# Mutating a nanobody against a molybdopterin synthase sulfur carrier subunit

The target was the sulfur carrier subunit of molybdopterin synthase from a Myxococcales bacterium. The binder, a nanobody, initially sat across a strand, adjoining loops and neighboring helices of the target.

Target sequence: MVEGRFGVQTPFQTLSSDSRLMGIEVLLFGPLAESFGAECLRMDYVEGMRCADLHAQLHQLRPDLSSLLDSCRWAQNHRFVSLDSLVMRTDELAVIPPVAGG

Starting nanobody: QVQLQESGGGLVQAGGSLTLSCAVSGLTFSTSNMGWFRQAPGKEREFVAAILSGSGSTYYTDSVKGRFTISRDNAKNTVFLQMNSLKPEDTAVYYCAARVFTLDYSAREIDISDYWGQGTQVTVSS

Computed backbone of the complex, before any changes:
């Protein structure tokens, strides 16, 4: 929980949702983690969303990484999944870049 | 200065329709996830509908599926909630909400900011 970011300086809202209660954890690996500067991101969760929604959010956050993001695969609870996969709030998600060929 | 201003609420008979609008300024609307929440007297605020900026996907709480439609107009920085087949149980204050995500490279974290409108009353008479 990061209280300061939710309670600081929102002119029309003095109360913020706890992002840990409303978010989902997405693990980043390899060059993607290096480029974001983080190995784990907490992103928005809406019941019924699919991996494609989170993928699109990453594109919005880092449009300069679009090619890298498009080359990544998504894993859900340690299994590779398609972007159409339904996301559950308790899932562990990972975005895995391709391995470089030797 | 971020402002979310709802309009379109009022009194309507059961089975009727209303369209809520939420005009948004002071944030990057095109990259914000937008939603509608509602709070009935004596109850906690509950999720109603969301429209995600990246994918454009829409999501609804079960009790409104098939009756409510969320939409957005990025050119006008406005989100809408079309409410059809209204029931007395839909009576509540409806809040527009924006969730903004930005990367804070200095802090190496995602900044998640929630912004809320003042709310608009919807009353559905039996």
């Amino acid at each position: 929980m990061v209280e300061g970011r939710f309670g600081v300086q929102t002119p029309f809202q003095t109360l913020s949702s706890d992002s840990r209660l409303m978010g989902i954890e997405v693990l980043l690996f390899g060059p993607l983690a290096e480029s974001f500067g983080a190995e784990c991101l907490r992103m928005d969760y809406v019941e019924g969303m699919r991996c494609a929604d989170l993928h699109a959010q990453l594109h919005q956050l880092r449009p300069d990484l679009s090619s890298l993001l498009d080359s990544c695969r998504w894993a859900q609870n340690h299994r590779f999944v398609s972007l159409d996969s339904l996301v559950m709030r308790t899932d562990e998600l990972a975005v895995i870049p391709p391995v470089a060929g030797g | 200065q971020v402002q979310l201003q709802e309009s379109g609420g009022g009194l309507v008979q059961a089975g009727g329709s209303l369209t809520l609008s939420c005009a948004v300024s002071g944030l990057t609307f095109s990259t914000s996830n937008m939603g509608w929440f509602r709070q009935a007297p004596g109850k906690e605020r509950e999720f109603v509908a969301a429209i995600l900026s990246g994918s454009g996907s829409t999501y609804y709480t079960d009790s409104v599926k098939g009756r409510f439609t969320i939409s957005r107009d990025n050119a006008k920085n406005t989100v809408f909630l079309q409410m059809n087949s209204l029931k007395p149980e839909d009576t509540a204050v409806y809040y527009c909400a924006a969730r903004v995500f930005t990367l804070d490279y200095s802090a190496r974290e995602i900044d998640i900011s929630d912004y809320w409108g003042q709310g608009t009353q919807v009353t559905v008479s039996s």

All structures and binding outcomes here were computed, not measured. Each step tested a mutation on the template, meaning the best design so far. Numbering is sequential along each chain and follows no antibody scheme.

## Step 1: R108G

Binder R108, in CDR3, formed a hydrogen bond to the backbone of target G37. With glycine there, predicted binding decreased, and the template was kept. No reliable pose emerged. Glycine removes the side chain and loosens the backbone, either of which may have mattered.

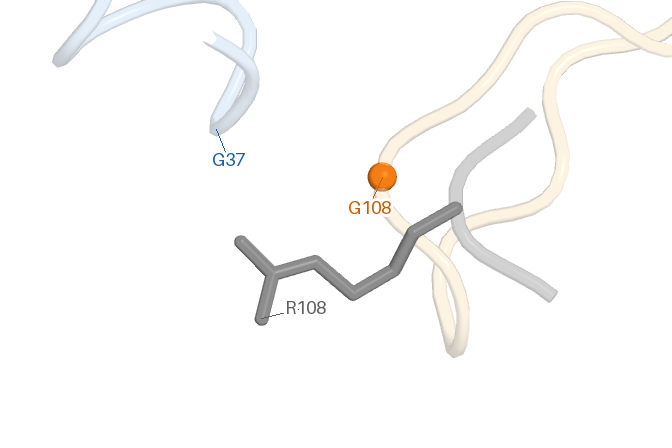
R108G near target G37, with the old side chain in gray, the new one in orange and target residues in blue. In every panel, a dashed line is a polar contact in that particular model; the description keeps to bonds found in a majority of the models.

## Step 2: G54S

The backbone of binder G54, in CDR2, hydrogen-bonded to target Q60. Following G54S, the complex was predicted to be less stable, and serine was rejected. The pose was uncertain, but this turn may need a backbone shape that glycine adopts most easily.

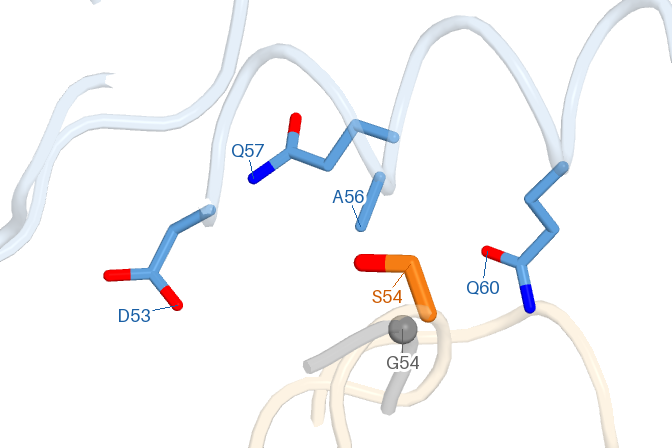
G54S with target D53, A56, Q57 and Q60.

## Step 3: S55G

Binder S55, in CDR2, rested against target D53 and hydrogen-bonded to it. Once S55G was made, the nanobody was expected to grip far more loosely, so serine stayed. The variant could not be placed with confidence. Losing a hydroxyl suited to the aspartate's carboxylate is a plausible cause.

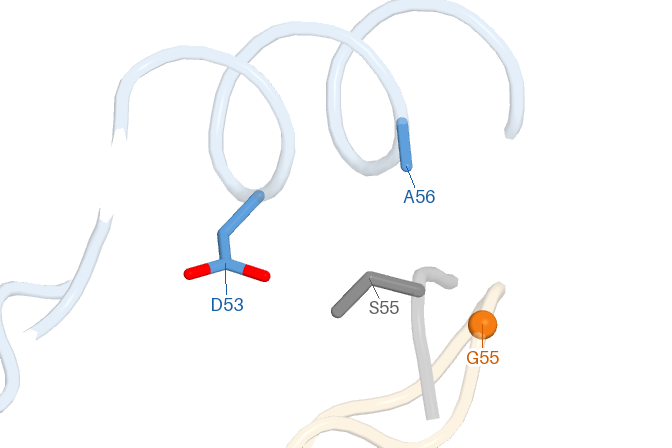
S55G near target D53 and A56, with the variant laid onto the template's pose.

## Step 4: Y59F

Binder Y59, in CDR2, lay against target V46, G48, M49 and D53, and hydrogen-bonded to D53. Predicted binding increased with Y59F, which became the template.

F59 kept the contacts with V46, G48 and M49 but left D53. The pose shifted, bringing binder L52 against target M49 and taking binder A50 off V46. This largely nonpolar patch apparently needed the hydrophobic bulk and could do without the hydroxyl.

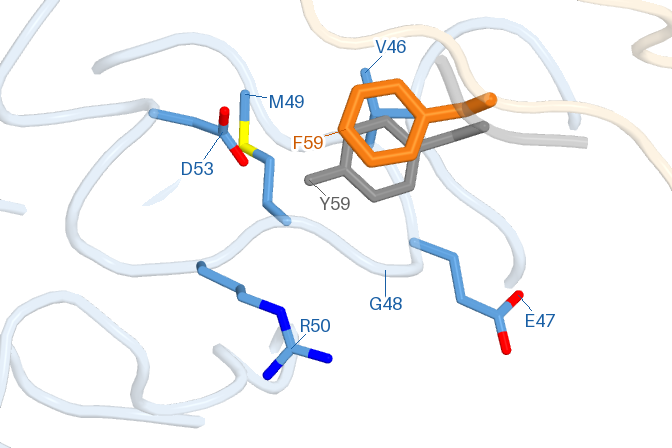
Y59F with target V46, G48, M49 and D53.

## Step 5: S53R

Binder S53, in CDR2, made a hydrogen bond to target Q60. Following S53R, the modelled complex was much less stable, and the mutation was discarded. With no dependable pose to inspect, one can only infer that a long, charged side chain fitted poorly against the helix.

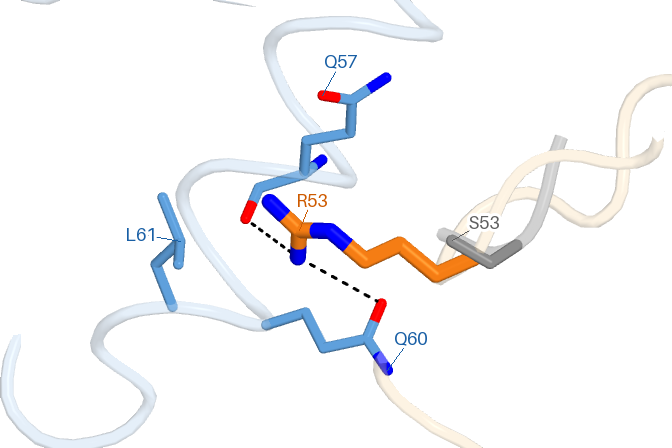
S53R with target Q57, Q60 and L61.

## Step 6: I112L

In the current template, binder I112 in CDR3 touched target S19 and made a backbone hydrogen bond to it. With I112L, the nanobody was expected to hold the target more tightly, and the mutation joined Y59F in the template.

In a shifted pose, L112 nestled against target R42, M43 and D44. Binder F101 traded target D44 for L61, and binder R108 lost its packing against G37. Leucine branches farther from the backbone than isoleucine, which may have let it settle better against the target.

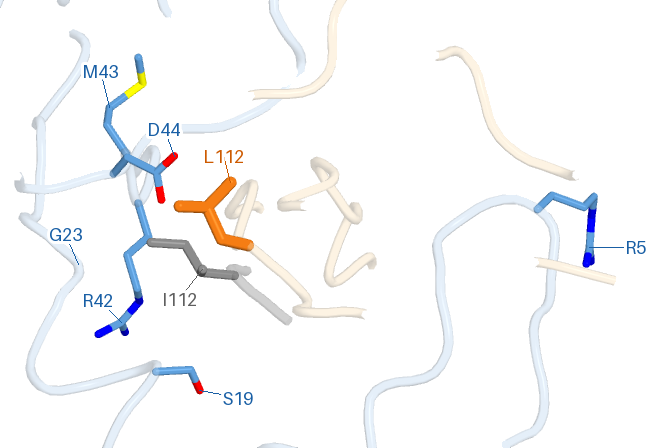
I112L with target S19, R42, M43 and D44.

## Step 7: R108N

Binder R108 now formed a salt bridge and a backbone-to-backbone hydrogen bond with target E39. Predicted binding was essentially unchanged by R108N, so the template stood. The pose moved, and N108 only grazed target G37 and A38. The salt bridge seems to have contributed little overall.

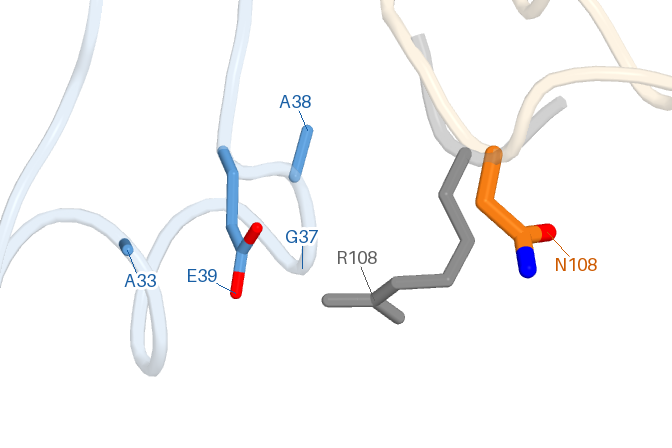
R108N with target G37, A38 and E39.

## Step 8: D114E

Binder D114, in CDR3, only brushed target S19. Following D114E, the complex was predicted to be more stable, and the template became Y59F/I112L/D114E.

E114 lay against target L21, and its backbone hydrogen-bonded with that of S19. As the pose shifted, binder R99 reached L21 and the backbone of target Y45, and binder F101 regained D44. Binder F47 and L52 lost V46 and M49, respectively. The charge was unchanged, so glutamate's extra methylene probably helped CDR3 settle along this target loop.

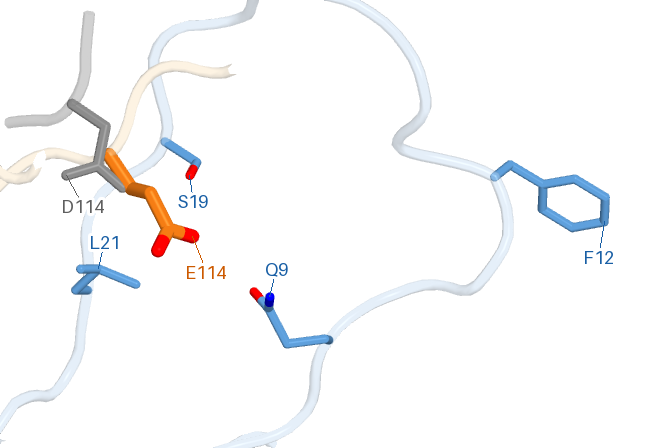
D114E with target Q9, F12, S19 and L21.

## Step 9: R108N

In the new template, binder R108 made only glancing contact with target G37. Once R108N was made here, the expected grip was looser, and arginine was retained.

N108 sat against G37, and binder F47 regained V46, but the altered pose lost hydrogen bonds from binder S30 and S53 to target Q60 and from binder N33 to Q57. The local contacts do not explain the decline. A mutation that was neutral on one template can evidently be costly on another.

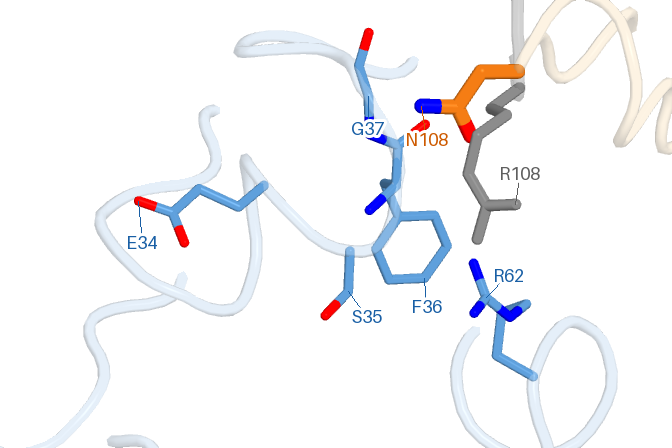
R108N with target F36, G37 and R62.

## Step 10: R99I

Binder R99, in CDR3, touched target L21 and D44, formed a salt bridge with D44 and hydrogen-bonded to the backbone of Y45. Predicted binding fell with R99I, which was not kept.

I99 still touched D44 but could make neither polar interaction. In the shifted pose, binder D111 lost its salt bridge to target R20, and binder L112 left L21. Arginine's charge and reach probably both mattered.

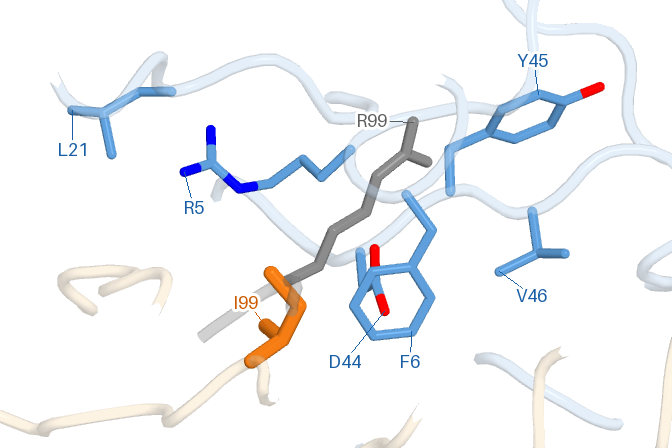
R99I with target L21, D44 and Y45.

## Step 11: F101G

Binder F101, in CDR3, was in contact with target M43, D44, Q57 and L61. Following F101G, the computed complex was less stable, so phenylalanine remained.

G101 scarcely reached L61, and the pose moved, breaking the backbone hydrogen bond from binder S53 to target Q60. The ring likely filled a partly hydrophobic space between strand and helix that glycine left empty.

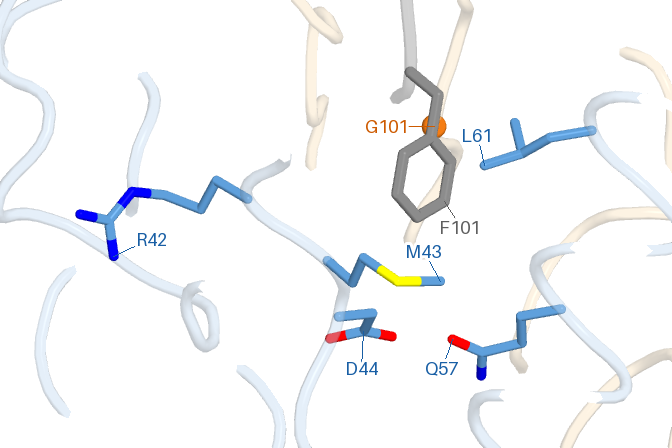
F101G with target M43, D44, Q57 and L61.

## Step 12: S55V

Binder S55 still touched and hydrogen-bonded to target D53. With valine in its place, the nanobody was expected to hold on far more weakly, and the template was unchanged.

V55 found no consistent partner. The new pose restored binder F47 and L52 to target V46 and M49, but cost contacts at binder S53, R99 and F101. Both glycine and valine lack a hydroxyl, suggesting that the hydrogen bond to D53 was what mattered.

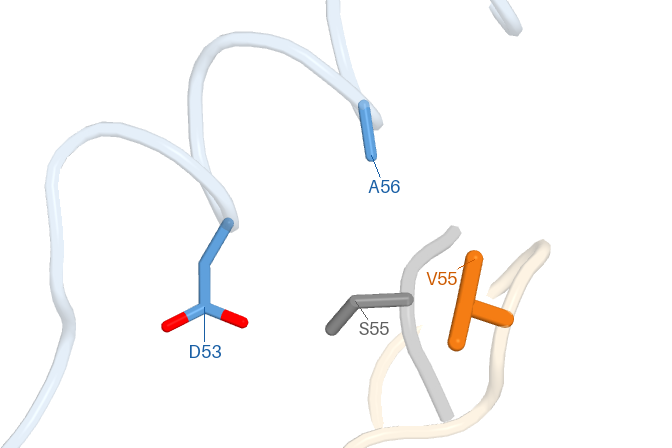
S55V with target D53 and A56.

## Step 13: Y115N

Binder Y115, at the end of CDR3, leaned on target D18 and hydrogen-bonded to it. Predicted binding dropped sharply with Y115N, which was set aside.

N115 made no lasting contact, and the shifted pose lost the links from binder R99, D111 and L112 to target Y45, R20 and L21, respectively. Asparagine can form hydrogen bonds, but it presumably lacked the reach and broad surface needed here.

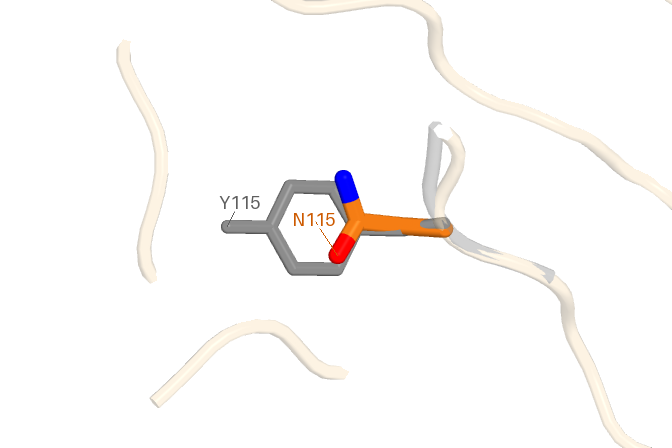
Y115N, with the template laid onto the new pose and no target residue near enough to draw.

## Step 14: F59L

Binder F59 covered target V46, G48 and M49. Following F59L, the complex was predicted to be about equally stable, and phenylalanine stayed.

L59 covered the same residues. A shift in pose added nonpolar contacts at binder F47 and L52, while binder S53, R99 and D111 lost interactions. The patch seemed to accept a sizeable hydrophobic side chain, aromatic or not.

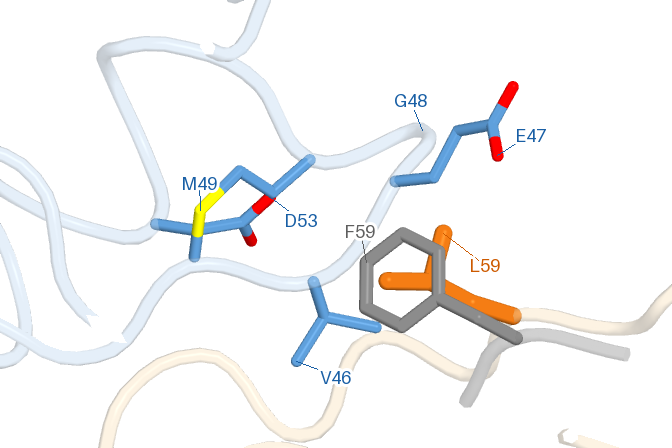
F59L with target V46, G48 and M49.

## Step 15: S53E

Binder S53 now hydrogen-bonded to target Q57 and Q60, also engaging Q60 through its backbone. Once S53E was made, the expected grip was far looser, and serine was retained.

E53 touched and hydrogen-bonded to Q60, but the pose shifted and binder S30, T31 and G54 lost their contacts with that glutamine. Since both charges fared badly here, a small, neutral side chain was probably needed to let CDR1 and CDR2 gather around Q60.

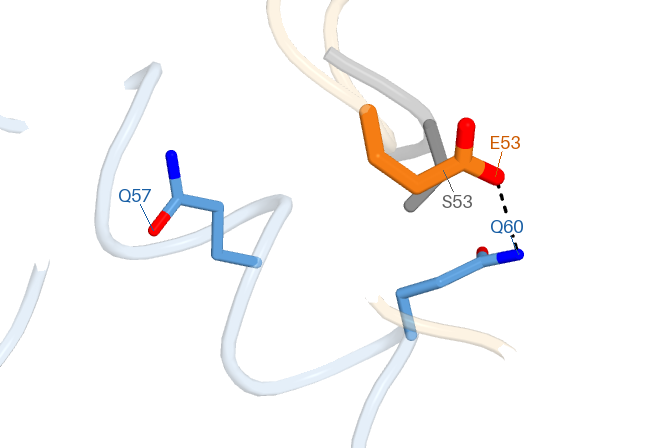
S53E with target Q57 and Q60.

## Step 16: L112S

Binder L112 sat against target L21 and D44, with a backbone-to-backbone hydrogen bond to L21. Predicted binding decreased greatly with L112S, so leucine was kept.

S112 had no stable contact, and binder A50, R99 and F101 lost interactions as the pose changed. Serine could in principle make the same backbone bond, so leucine's well-fitted nonpolar bulk likely held this segment in place.

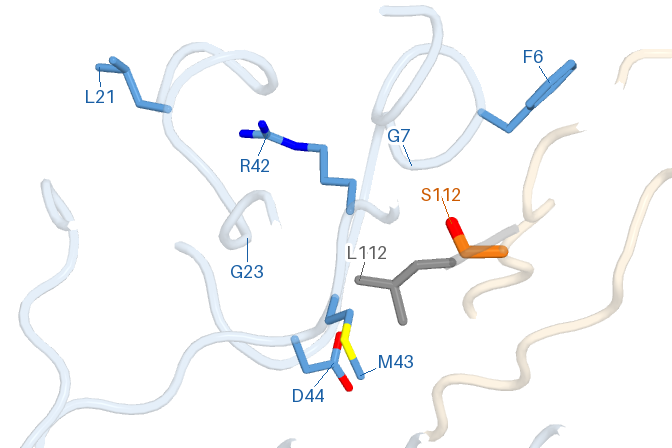
L112S with target L21, R42, M43 and D44.

## Step 17: L52K

Binder L52, in CDR2, rested on target D53. Following L52K, the modelled complex was far less stable, and lysine was rejected. No trustworthy pose was obtained. Although lysine might have paired with D53, its charge may have been poorly accommodated near the nonpolar target V46 and M49.

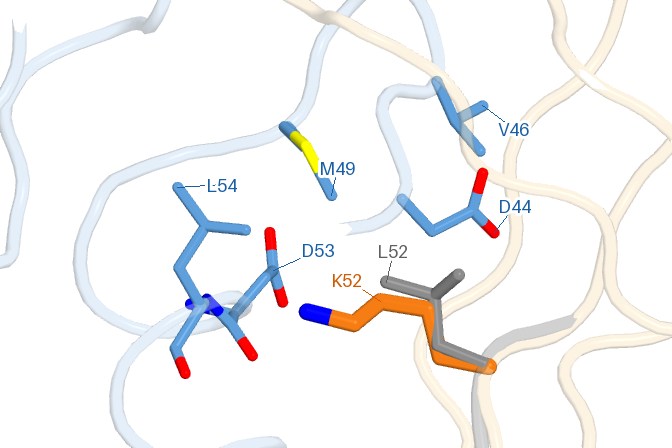
L52K near target V46, M49 and D53, with the variant laid onto the template's pose.

## Step 18: S30K

Binder S30, in CDR1, made a backbone hydrogen bond to target Q60. With S30K, the nanobody was expected to grip less tightly, so the template stood.

K30 only skimmed Q60, and the shifted pose lost polar links at binder S53, D111 and L112. Lysine gained nothing in return, though the contacts do not show why the effect spread to CDR3.

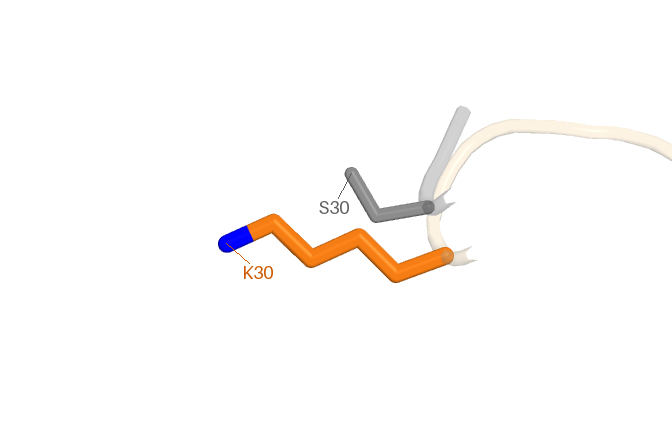
S30K, with no target residue close enough to draw.

## Step 19: E114V

Binder E114 lay against target L21 and shared a backbone hydrogen bond with S19. Predicted binding declined with E114V, which was not adopted.

V114 kept no regular contact. In the new pose, binder F47 regained V46, but binder N33, D111 and L112 lost their bonds to target Q57, R20 and L21, respectively. Like aspartate, valine may have been too short to lie well along this loop.

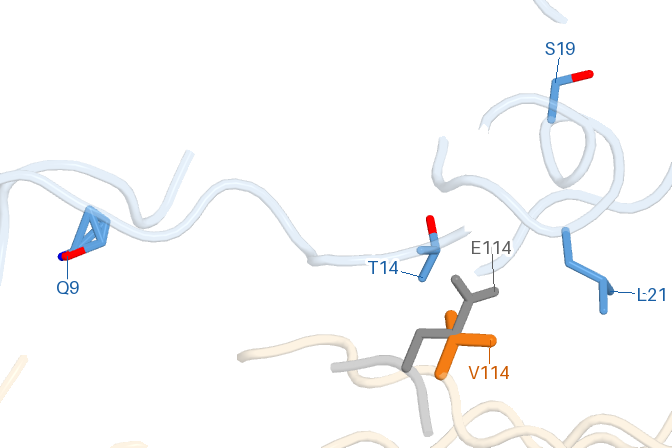
E114V with target Q9, T14, S19 and L21.

## The resulting design

The best design carried Y59F/I112L/D114E. It was predicted to bind far better than the starting nanobody, with a confidently modelled interface.

Final sequence: QVQLQESGGGLVQAGGSLTLSCAVSGLTFSTSNMGWFRQAPGKEREFVAAILSGSGSTFYTDSVKGRFTISRDNAKNTVFLQMNSLKPEDTAVYYCAARVFTLDYSAREIDLSEYWGQGTQVTVSS

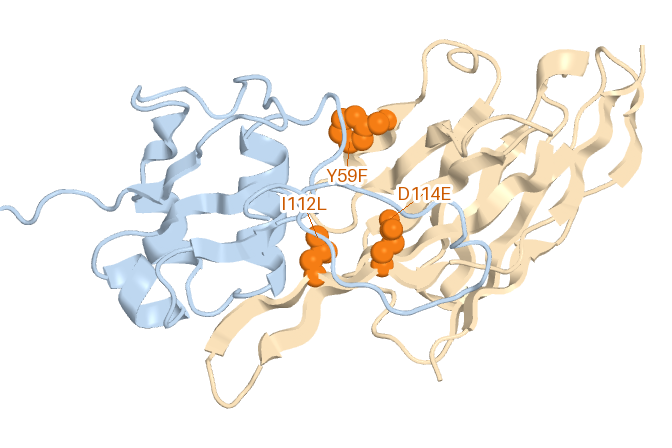
The final complex, with the target in pale blue, the binder in pale orange and the mutated side chains as orange spheres.

## What this target wants from a binder

Along the target helix bearing D53, Q57 and Q60, the predictions favor small residues: serine at binder positions 30, 53 and 55, and glycine at 54. They also favor hydrophobic side chains at binder 52 and 59, with phenylalanine or leucine at 59 covering target V46, G48 and M49.

In CDR3, the models favor R99 to pair with target D44 and F101 to sit between target M43 and L61. Binder residues 111 to 116 followed the target loop from S16 to L21, with binder D111 pairing with target R20. Here the preferred side chains were leucine at 112, glutamate at 114 and tyrosine at 115.

The predictions argue against long, charged side chains at binder 30, 52 and 53, removing the hydroxyl at 55, and shrinking 99, 101, 112, 114 or 115. Binder R108 is best left alone, although its contacts never explained why.